# Side-chain swaps in a nanobody against a core-binding domain protein

The target was a core-binding (CB) domain-containing protein from Eubacteriales.

Target sequence: MIKSDDMTVNKLIEQYLDLKTNLAVSTKENYTHIYEKNIKDTKLGKSKVKDIKKMDIQAFYAYLFTKRNFCRGTIQLYQNILFPAFQMAVDNDIIRKNPCNGCMKEYTRGSMSSTKYPLWILGLKN

Starting nanobody (VHH), numbered sequentially rather than by an antibody scheme: QVQLQESGGGLVQAGGSLRLSCAASGSIADFDWVGWYRQAPGKQREFVAISVSDDPSYAGSVKGRFTISRDNAKNTVYLQMNSLEPEDTAVYYCNVLKNRKEYWGQGTQVTVSA

A model of the two together, with the target as the first chain:
Amino acid sequence: MIKSDDMTVNKLIEQYLDLKTNLAVSTKENYTHIYEKNIKDTKLGKSKVKDIKKMDIQAFYAYLFTKRNFCRGTIQLYQNILFPAFQMAVDNDIIRKNPCNGCMKEYTRGSMSSTKYPLWILGLKN
Amino acid sequence: QVQLQESGGGLVQAGGSLRLSCAASGSIADFDWVGWYRQAPGKQREFVAISVSDDPSYAGSVKGRFTISRDNAKNTVYLQMNSLEPEDTAVYYCNVLKNRKEYWGQGTQVTVSA
């Protein structure tokens, strides 16, 4: 039985990628580099799996969208890593509910829409 | 359904530079990632670089010498290779993800002479 108190999101993702047999070697390697670049050193990555709420995932995607200027398709790529990793945690009774559920819908419904903050509101005019 | 065509390979002396191109048959703005792998004779294909929304990652052996980039208007992905070493000799393959499917080009040969 995996001890849920100590499992971090980083460890969960690493175990998921290591155990996934139906991904091509290149896909695993590409996902590993993406994870190492933009998840591993973050608050999300270092947090305990059992402490993660939907709002934490939403905040991470909002950061990617607003601060990193990543498009929706790129955020979907991060969802494609995180969702099955957290589903593995659900399937192993580490958590009861996948916090990634619905995170792309709530994001899409304008929680961090760029149309809320046009440049003239921010005082940037040239 | 995605077709990729690499070009720009060739013979170069150590210390030289090459720029590889990968032309795509569709809009590269739609790709979830773009990347490069290489395969030297008798070795397994190995990771070189990946870019997600122009946020690149590199293999340690090429970091600082290679730069991945893209030009969405030309539907082309680039790999700028500087300070080339004989160990960089390989067939270089373009790699992309679209709609959860990976696609590969046919490869272009890069040969670095001592």

All structures and rankings here were computed, and none has been checked by experiment.

## Round 1: W33V+V52N

Swapping W33 in CDR1 for valine and V52 in CDR2 for asparagine ranked far lower than the starting design, which remained the parent sequence. W33 had rested against target T27, N30, Y31, I34 and L77, and V52 against target I34, T74 and L77. The variant could not be placed reliably. Shrinking one side chain and making the other polar probably uncovered the hydrophobic patch at I34 and L77, though neither swap could be blamed alone.

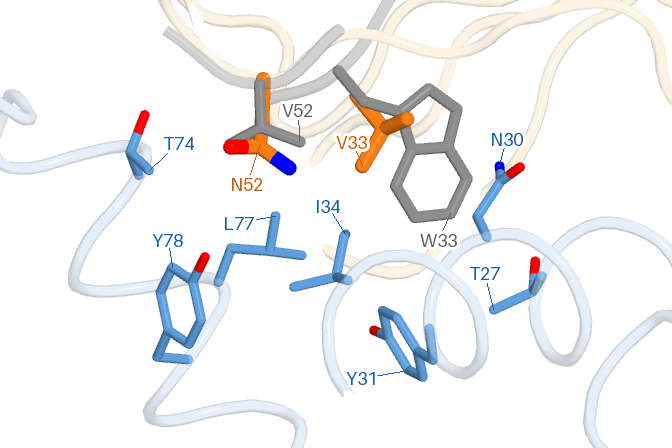
W33V+V52N, with old side chains in gray, new ones in orange, and target residues including Y31, I34, T74 and L77 in blue. Throughout, dashed lines are the polar contacts of just the one model drawn; the text goes by what most predictions agree on, which may be fewer bonds.

## Round 2: W33L

W33L on its own ranked lower and was dropped. The tryptophan's spread of contacts, from target T27 across to L77, gave way to an uncertain binding mode. Leucine is hydrophobic too, so the position seemed to need the reach and flat face of the indole ring as well.

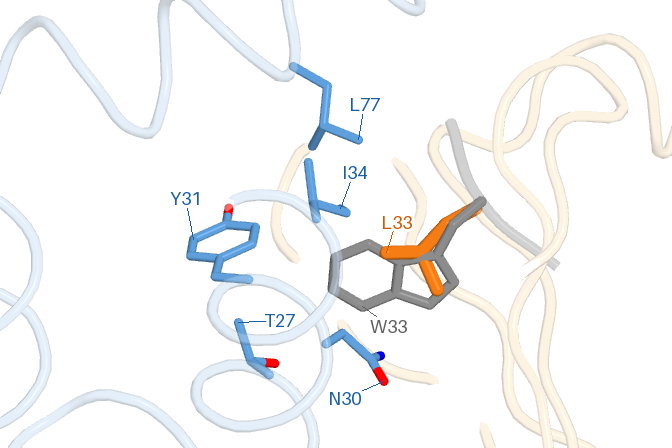
W33L beside target T27, N30, Y31, I34 and L77.

## Round 3: I50L

The CDR2 swap I50L ranked higher and entered the parent sequence. Leucine lay against target N30 and I34 just as isoleucine had, while binder W33 lost its contact with I34. Those contacts did not explain the gain. Moving the branch one carbon farther from the backbone may have allowed a more comfortable fit against the target helix.

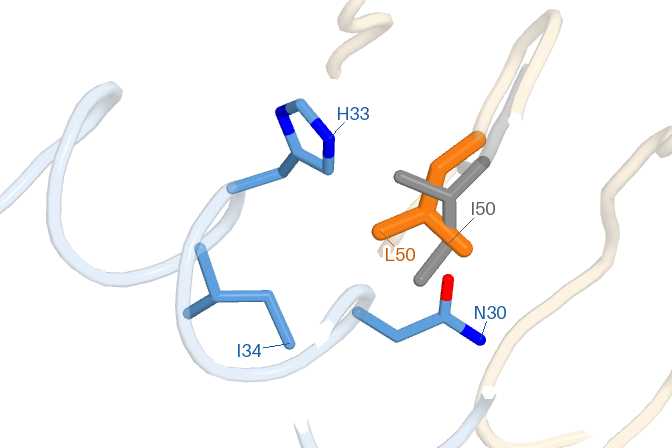
I50L facing target N30, H33 and I34.

## Round 4: E102N

With E102N in CDR3, the design ranked far lower, so the glutamate stayed. It had hydrogen-bonded to target S26 and T27, including the T27 backbone, and the variant had no dependable placement. Those target residues sat at the start of a helix, where exposed backbone NH groups generally suit a carboxylate. Asparagine, shorter and neutral, probably lacked the reach or the charge.

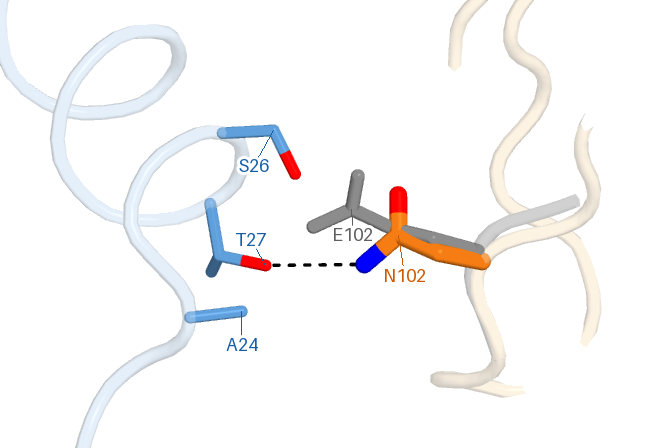
E102N near target A24, S26 and T27.

## Round 5: W33Y+N99D

Pairing W33Y with the CDR3 swap N99D ranked lower, and neither was kept. Tyrosine still touched target N30 and Y31 and added a hydrogen bond to N30, but gave up the tryptophan's contacts with T27 and L77. Elsewhere, binder Y37 picked up target E29, and binder E102 lost its bond to the T27 backbone. Position 99 had no lasting contact before or after, making the smaller ring the likelier, though unproven, cause.

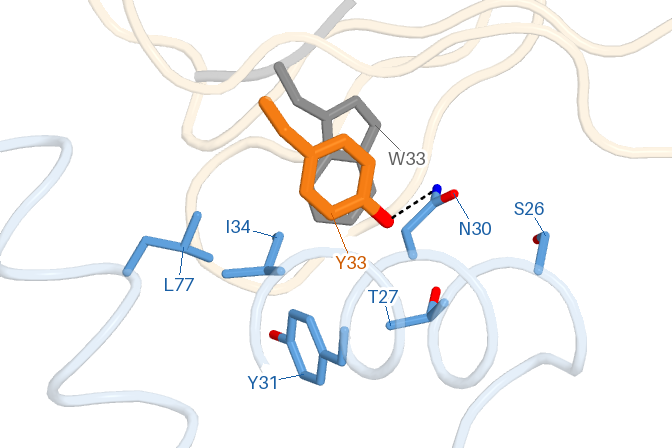
W33Y among target T27, N30, Y31, I34 and L77.

## Round 6: S53E+R100F

S53E in CDR2 together with R100F in CDR3 ranked higher, and both were carried forward. E53 preserved the serine's contacts with target F70 and T74, including the T74 hydrogen bond, and reached the backbone of target loop residue C71 for another. R100 had only grazed target Q76 and N80 in the parent sequence, whereas phenylalanine settled against them. Binder W33 also regained target I34, and binder D55 left target F70. The longer acceptor, the aromatic surface, or both could have helped.

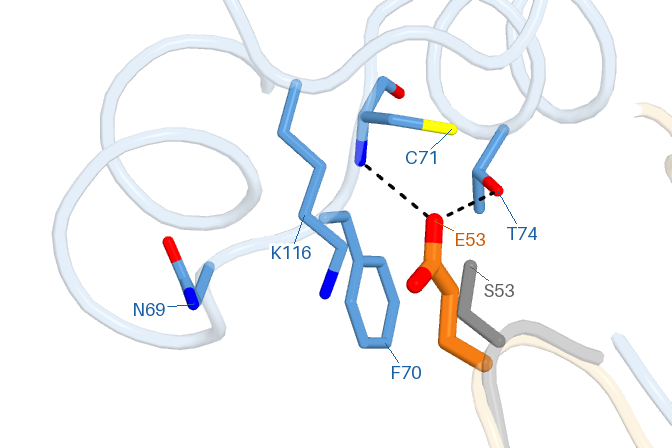
S53E alongside target N69, F70, C71 and T74.

## Round 7: L50R

L50R ranked far lower and was discarded. Leucine had fitted against target N30 and I34, but with arginine no convincing complex emerged. A long, charged side chain probably found neither room nor a compensating charge there.

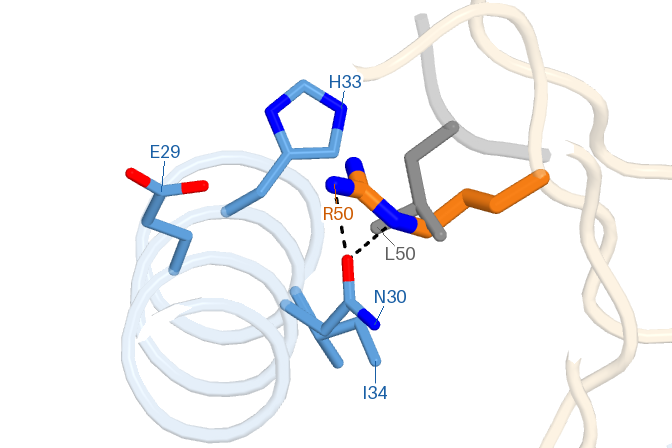
L50R opposite target E29, N30, H33 and I34.

## Round 8: N99R

N99R ranked about level with the parent sequence, which was retained. Neither asparagine nor arginine held a steady contact with the target, so this CDR3 position appeared to contribute little to the interface.

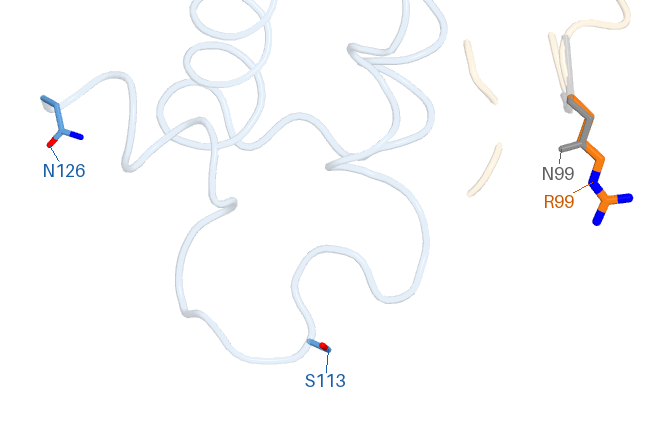
N99R shown with target S113 and N126.

## Round 9: L50I

The reversion L50I ranked lower, leaving leucine in place. Both isomers touched target N30 and I34, while binder W33 lost target L77 and binder D55 recovered target F70. The result agreed with round 3 and suggested that the shape of residue 50 influenced how its neighbors sat.

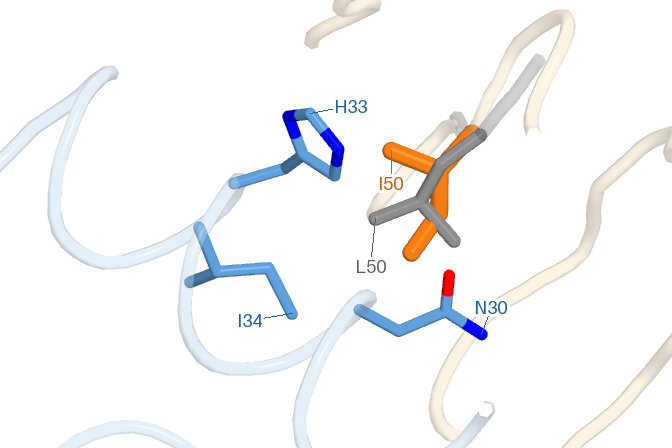
L50I next to target N30, H33 and I34.

## Round 10: D32G+L50I

Combining the CDR1 swap D32G with L50I ranked about the same, and the parent sequence stood. D32 had brushed target G73 and L77, and glycine brushed only L77. Residue 50 kept its contacts with target N30 and I34. Since L50I alone had ranked lower against the same parent sequence, D32G may have offset it, perhaps through backbone flexibility or the loss of a charge. The contacts offered no clear mechanism.

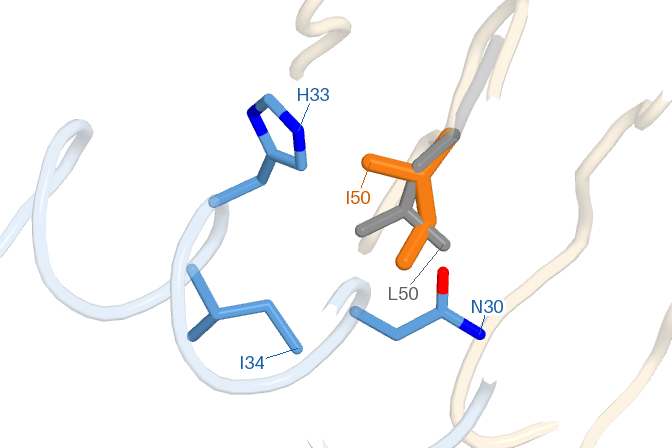
The L50I swap of this pair, with target N30, H33 and I34.

## Round 11: E53P

E53P ranked far lower and went no further. Glutamate had leaned on target F70 and hydrogen-bonded to T74 and the C71 backbone, whereas the proline variant had no well-defined position on the target. Proline's side chain cannot make those bonds, and its ring may also have distorted CDR2.

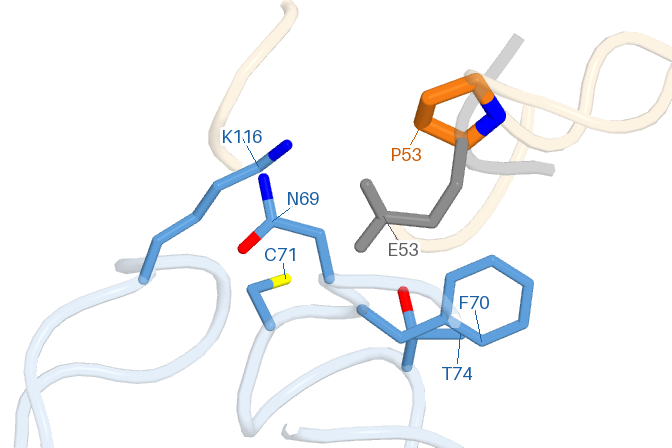
E53P laid onto the parent sequence's pose, near target F70, C71 and T74.

## Round 12: P56Y

P56Y in CDR2 ranked far higher and joined the parent sequence. Residue 56 hydrogen-bonded to target K37 through its own backbone both before and after, so no direct contact of the tyrosine ring explained the jump.

The changes lay elsewhere. Binder D54 gained a salt bridge with target R68, while binder D55 lost its salt bridge with target K37. Binder F100 also lost target N80, and binder E102 its bond to the target T27 backbone. One reading was that removing proline freed CDR2 to turn D54 toward R68, in which case tyrosine itself might not have been essential.

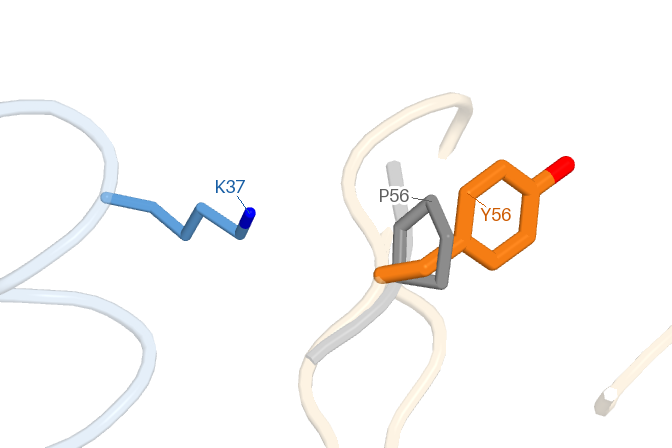
P56Y beside target K37.

## Round 13: W33R+E53S

W33R+E53S ranked far lower, and both swaps were rejected. W33 had covered target T27, N30, Y31, I34 and L77, and E53 had engaged target F70, C71 and T74. The variant yielded no trustworthy arrangement. Serine at 53 had been compatible with a defined interface in earlier designs, so suspicion fell mainly on placing a charged arginine over a largely nonpolar patch, although that swap was not tested alone.

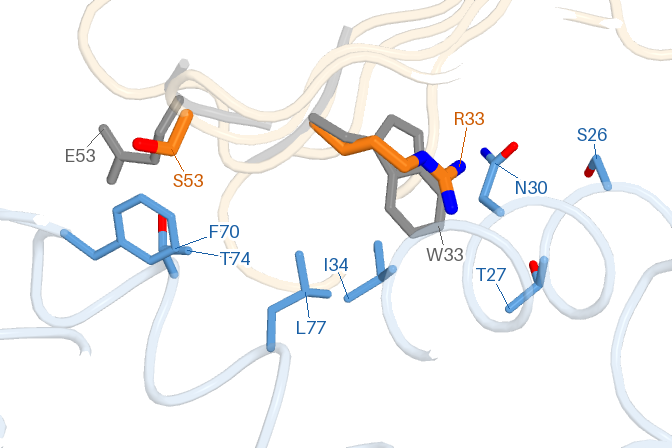
W33R+E53S superimposed on the parent sequence's pose, with target T27, N30, I34, F70, T74 and L77.

## Round 14: L50I+F100S

L50I with F100S ranked lower than the parent sequence and was set aside. Isoleucine kept target N30 but lost I34. F100 had by now been lying against target Q76 and L77, whereas serine merely skimmed N80. Binder E102 regained its packing and backbone bond with target T27, evidently without making up the difference. Both swaps reduced nonpolar contact, and either could have contributed.

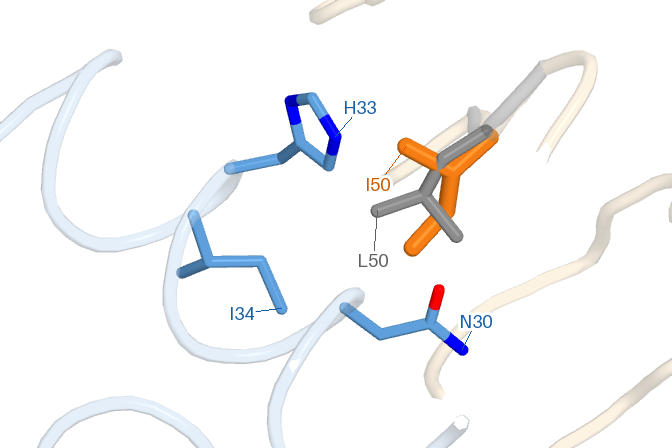
L50I from this variant, against target N30, H33 and I34.

## Round 15: L50I+F100D

When L50I came with F100D instead, the design ranked far lower, again leaving the parent sequence unchanged. I50 once more lost target I34, and binder E102 recovered its bond to the target T27 backbone. Aspartate traded the phenylalanine's contacts with target Q76 and L77 for a hydrogen bond to N80. Only residue 100 differed from round 14, so the steeper drop pointed to aspartate, whose bond may not have repaid the cost of stripping water from a carboxylate.

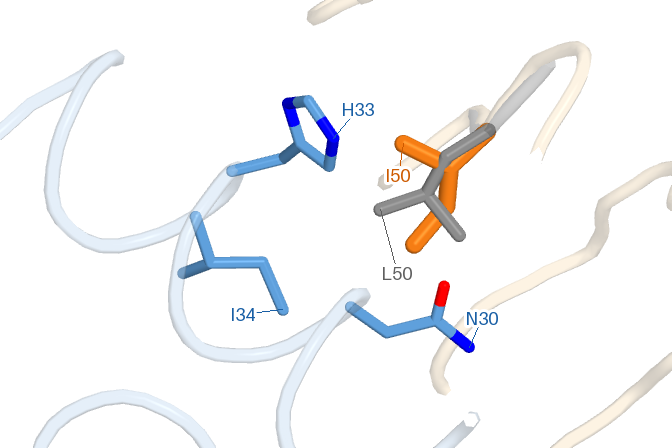
The L50I portion of this variant, with target N30, H33 and I34.

## Round 16: D55R

Reversing a CDR2 charge with D55R ranked far lower, and the aspartate was kept. D55 had touched target K37, hydrogen-bonded to N38 and formed a salt bridge with R68. With arginine, the nanobody's placement became unreliable, plausibly because it brought a positive charge up against K37 and R68.

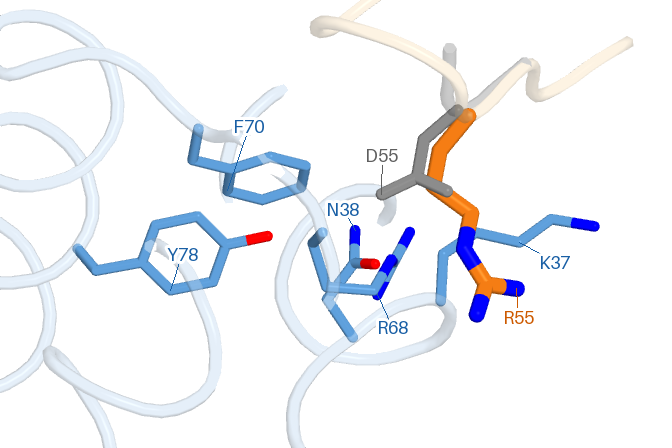
D55R amid target K37, N38, R68, F70 and Y78.

## Round 17: L50K

L50K ranked far lower and was not adopted. In place of leucine's fit against target N30 and I34, there was no credible docked structure. This echoed L50R and suggested that the site could not accommodate a long cation, even with target E29 in the vicinity.

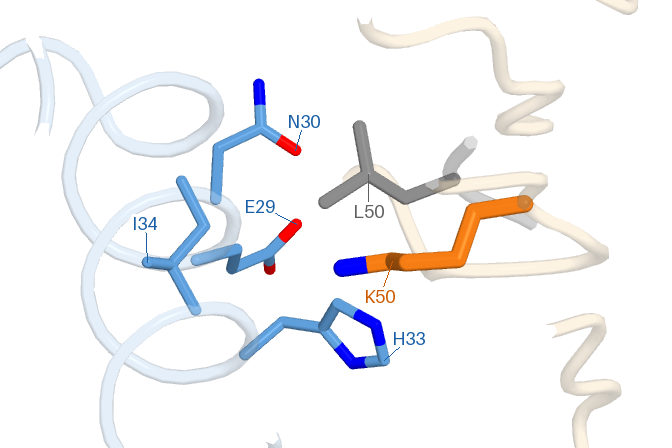
L50K near target E29, N30, H33 and I34.

## The resulting design: I50L+S53E+P56Y+R100F

The best design overall came from round 12. It ranked far higher than the starting nanobody, and its interface was predicted with confidence.

Final sequence: QVQLQESGGGLVQAGGSLRLSCAASGSIADFDWVGWYRQAPGKQREFVALSVEDDYSYAGSVKGRFTISRDNAKNTVYLQMNSLEPEDTAVYYCNVLKNFKEYWGQGTQVTVSA

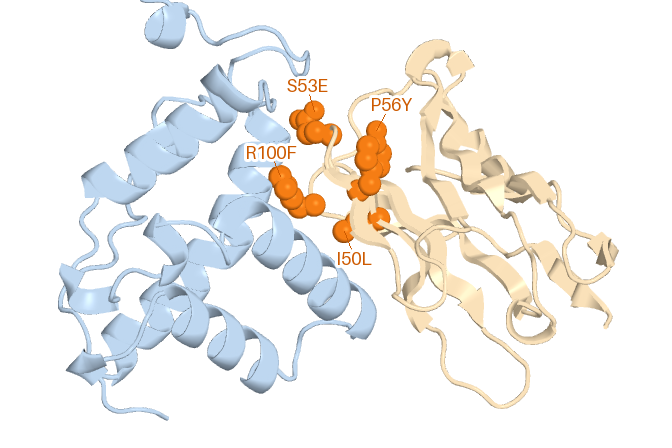
The whole final complex, with the target in pale blue, the binder in pale orange, and the side chains of I50L+S53E+P56Y+R100F as orange spheres.

## What the predictions favored

At the center, the predictions favored hydrophobic cover for target N30, I34 and L77, supplied by binder W33, L50 and V52. Every variant that replaced W33 ranked lower, although only leucine was tried alone. At position 50, leucine outranked isoleucine in the single swaps, while arginine and lysine ranked far lower. Nearby, at target Q76 and L77, designs with binder F100 fared best, though that position always changed alongside another.

Around this center, they favored acidic binder side chains: D54 and D55 facing target R68, E53 reaching target T74 and the C71 backbone, and E102 at target S26 and T27. Tyrosine was strongly preferred to proline at binder position 56, possibly for reasons of loop shape. The binder's framework residues Y37, F47 and W104, along with S57 and N95, also met the target helix between S26 and H33, but were never varied. Binder positions 32 and 99 looked more permissive.

For better predicted binding, the things to avoid were a smaller or charged residue at 33, a positive charge at 50 or 55, proline at 53, aspartate at 100, and a shorter, neutral replacement for E102.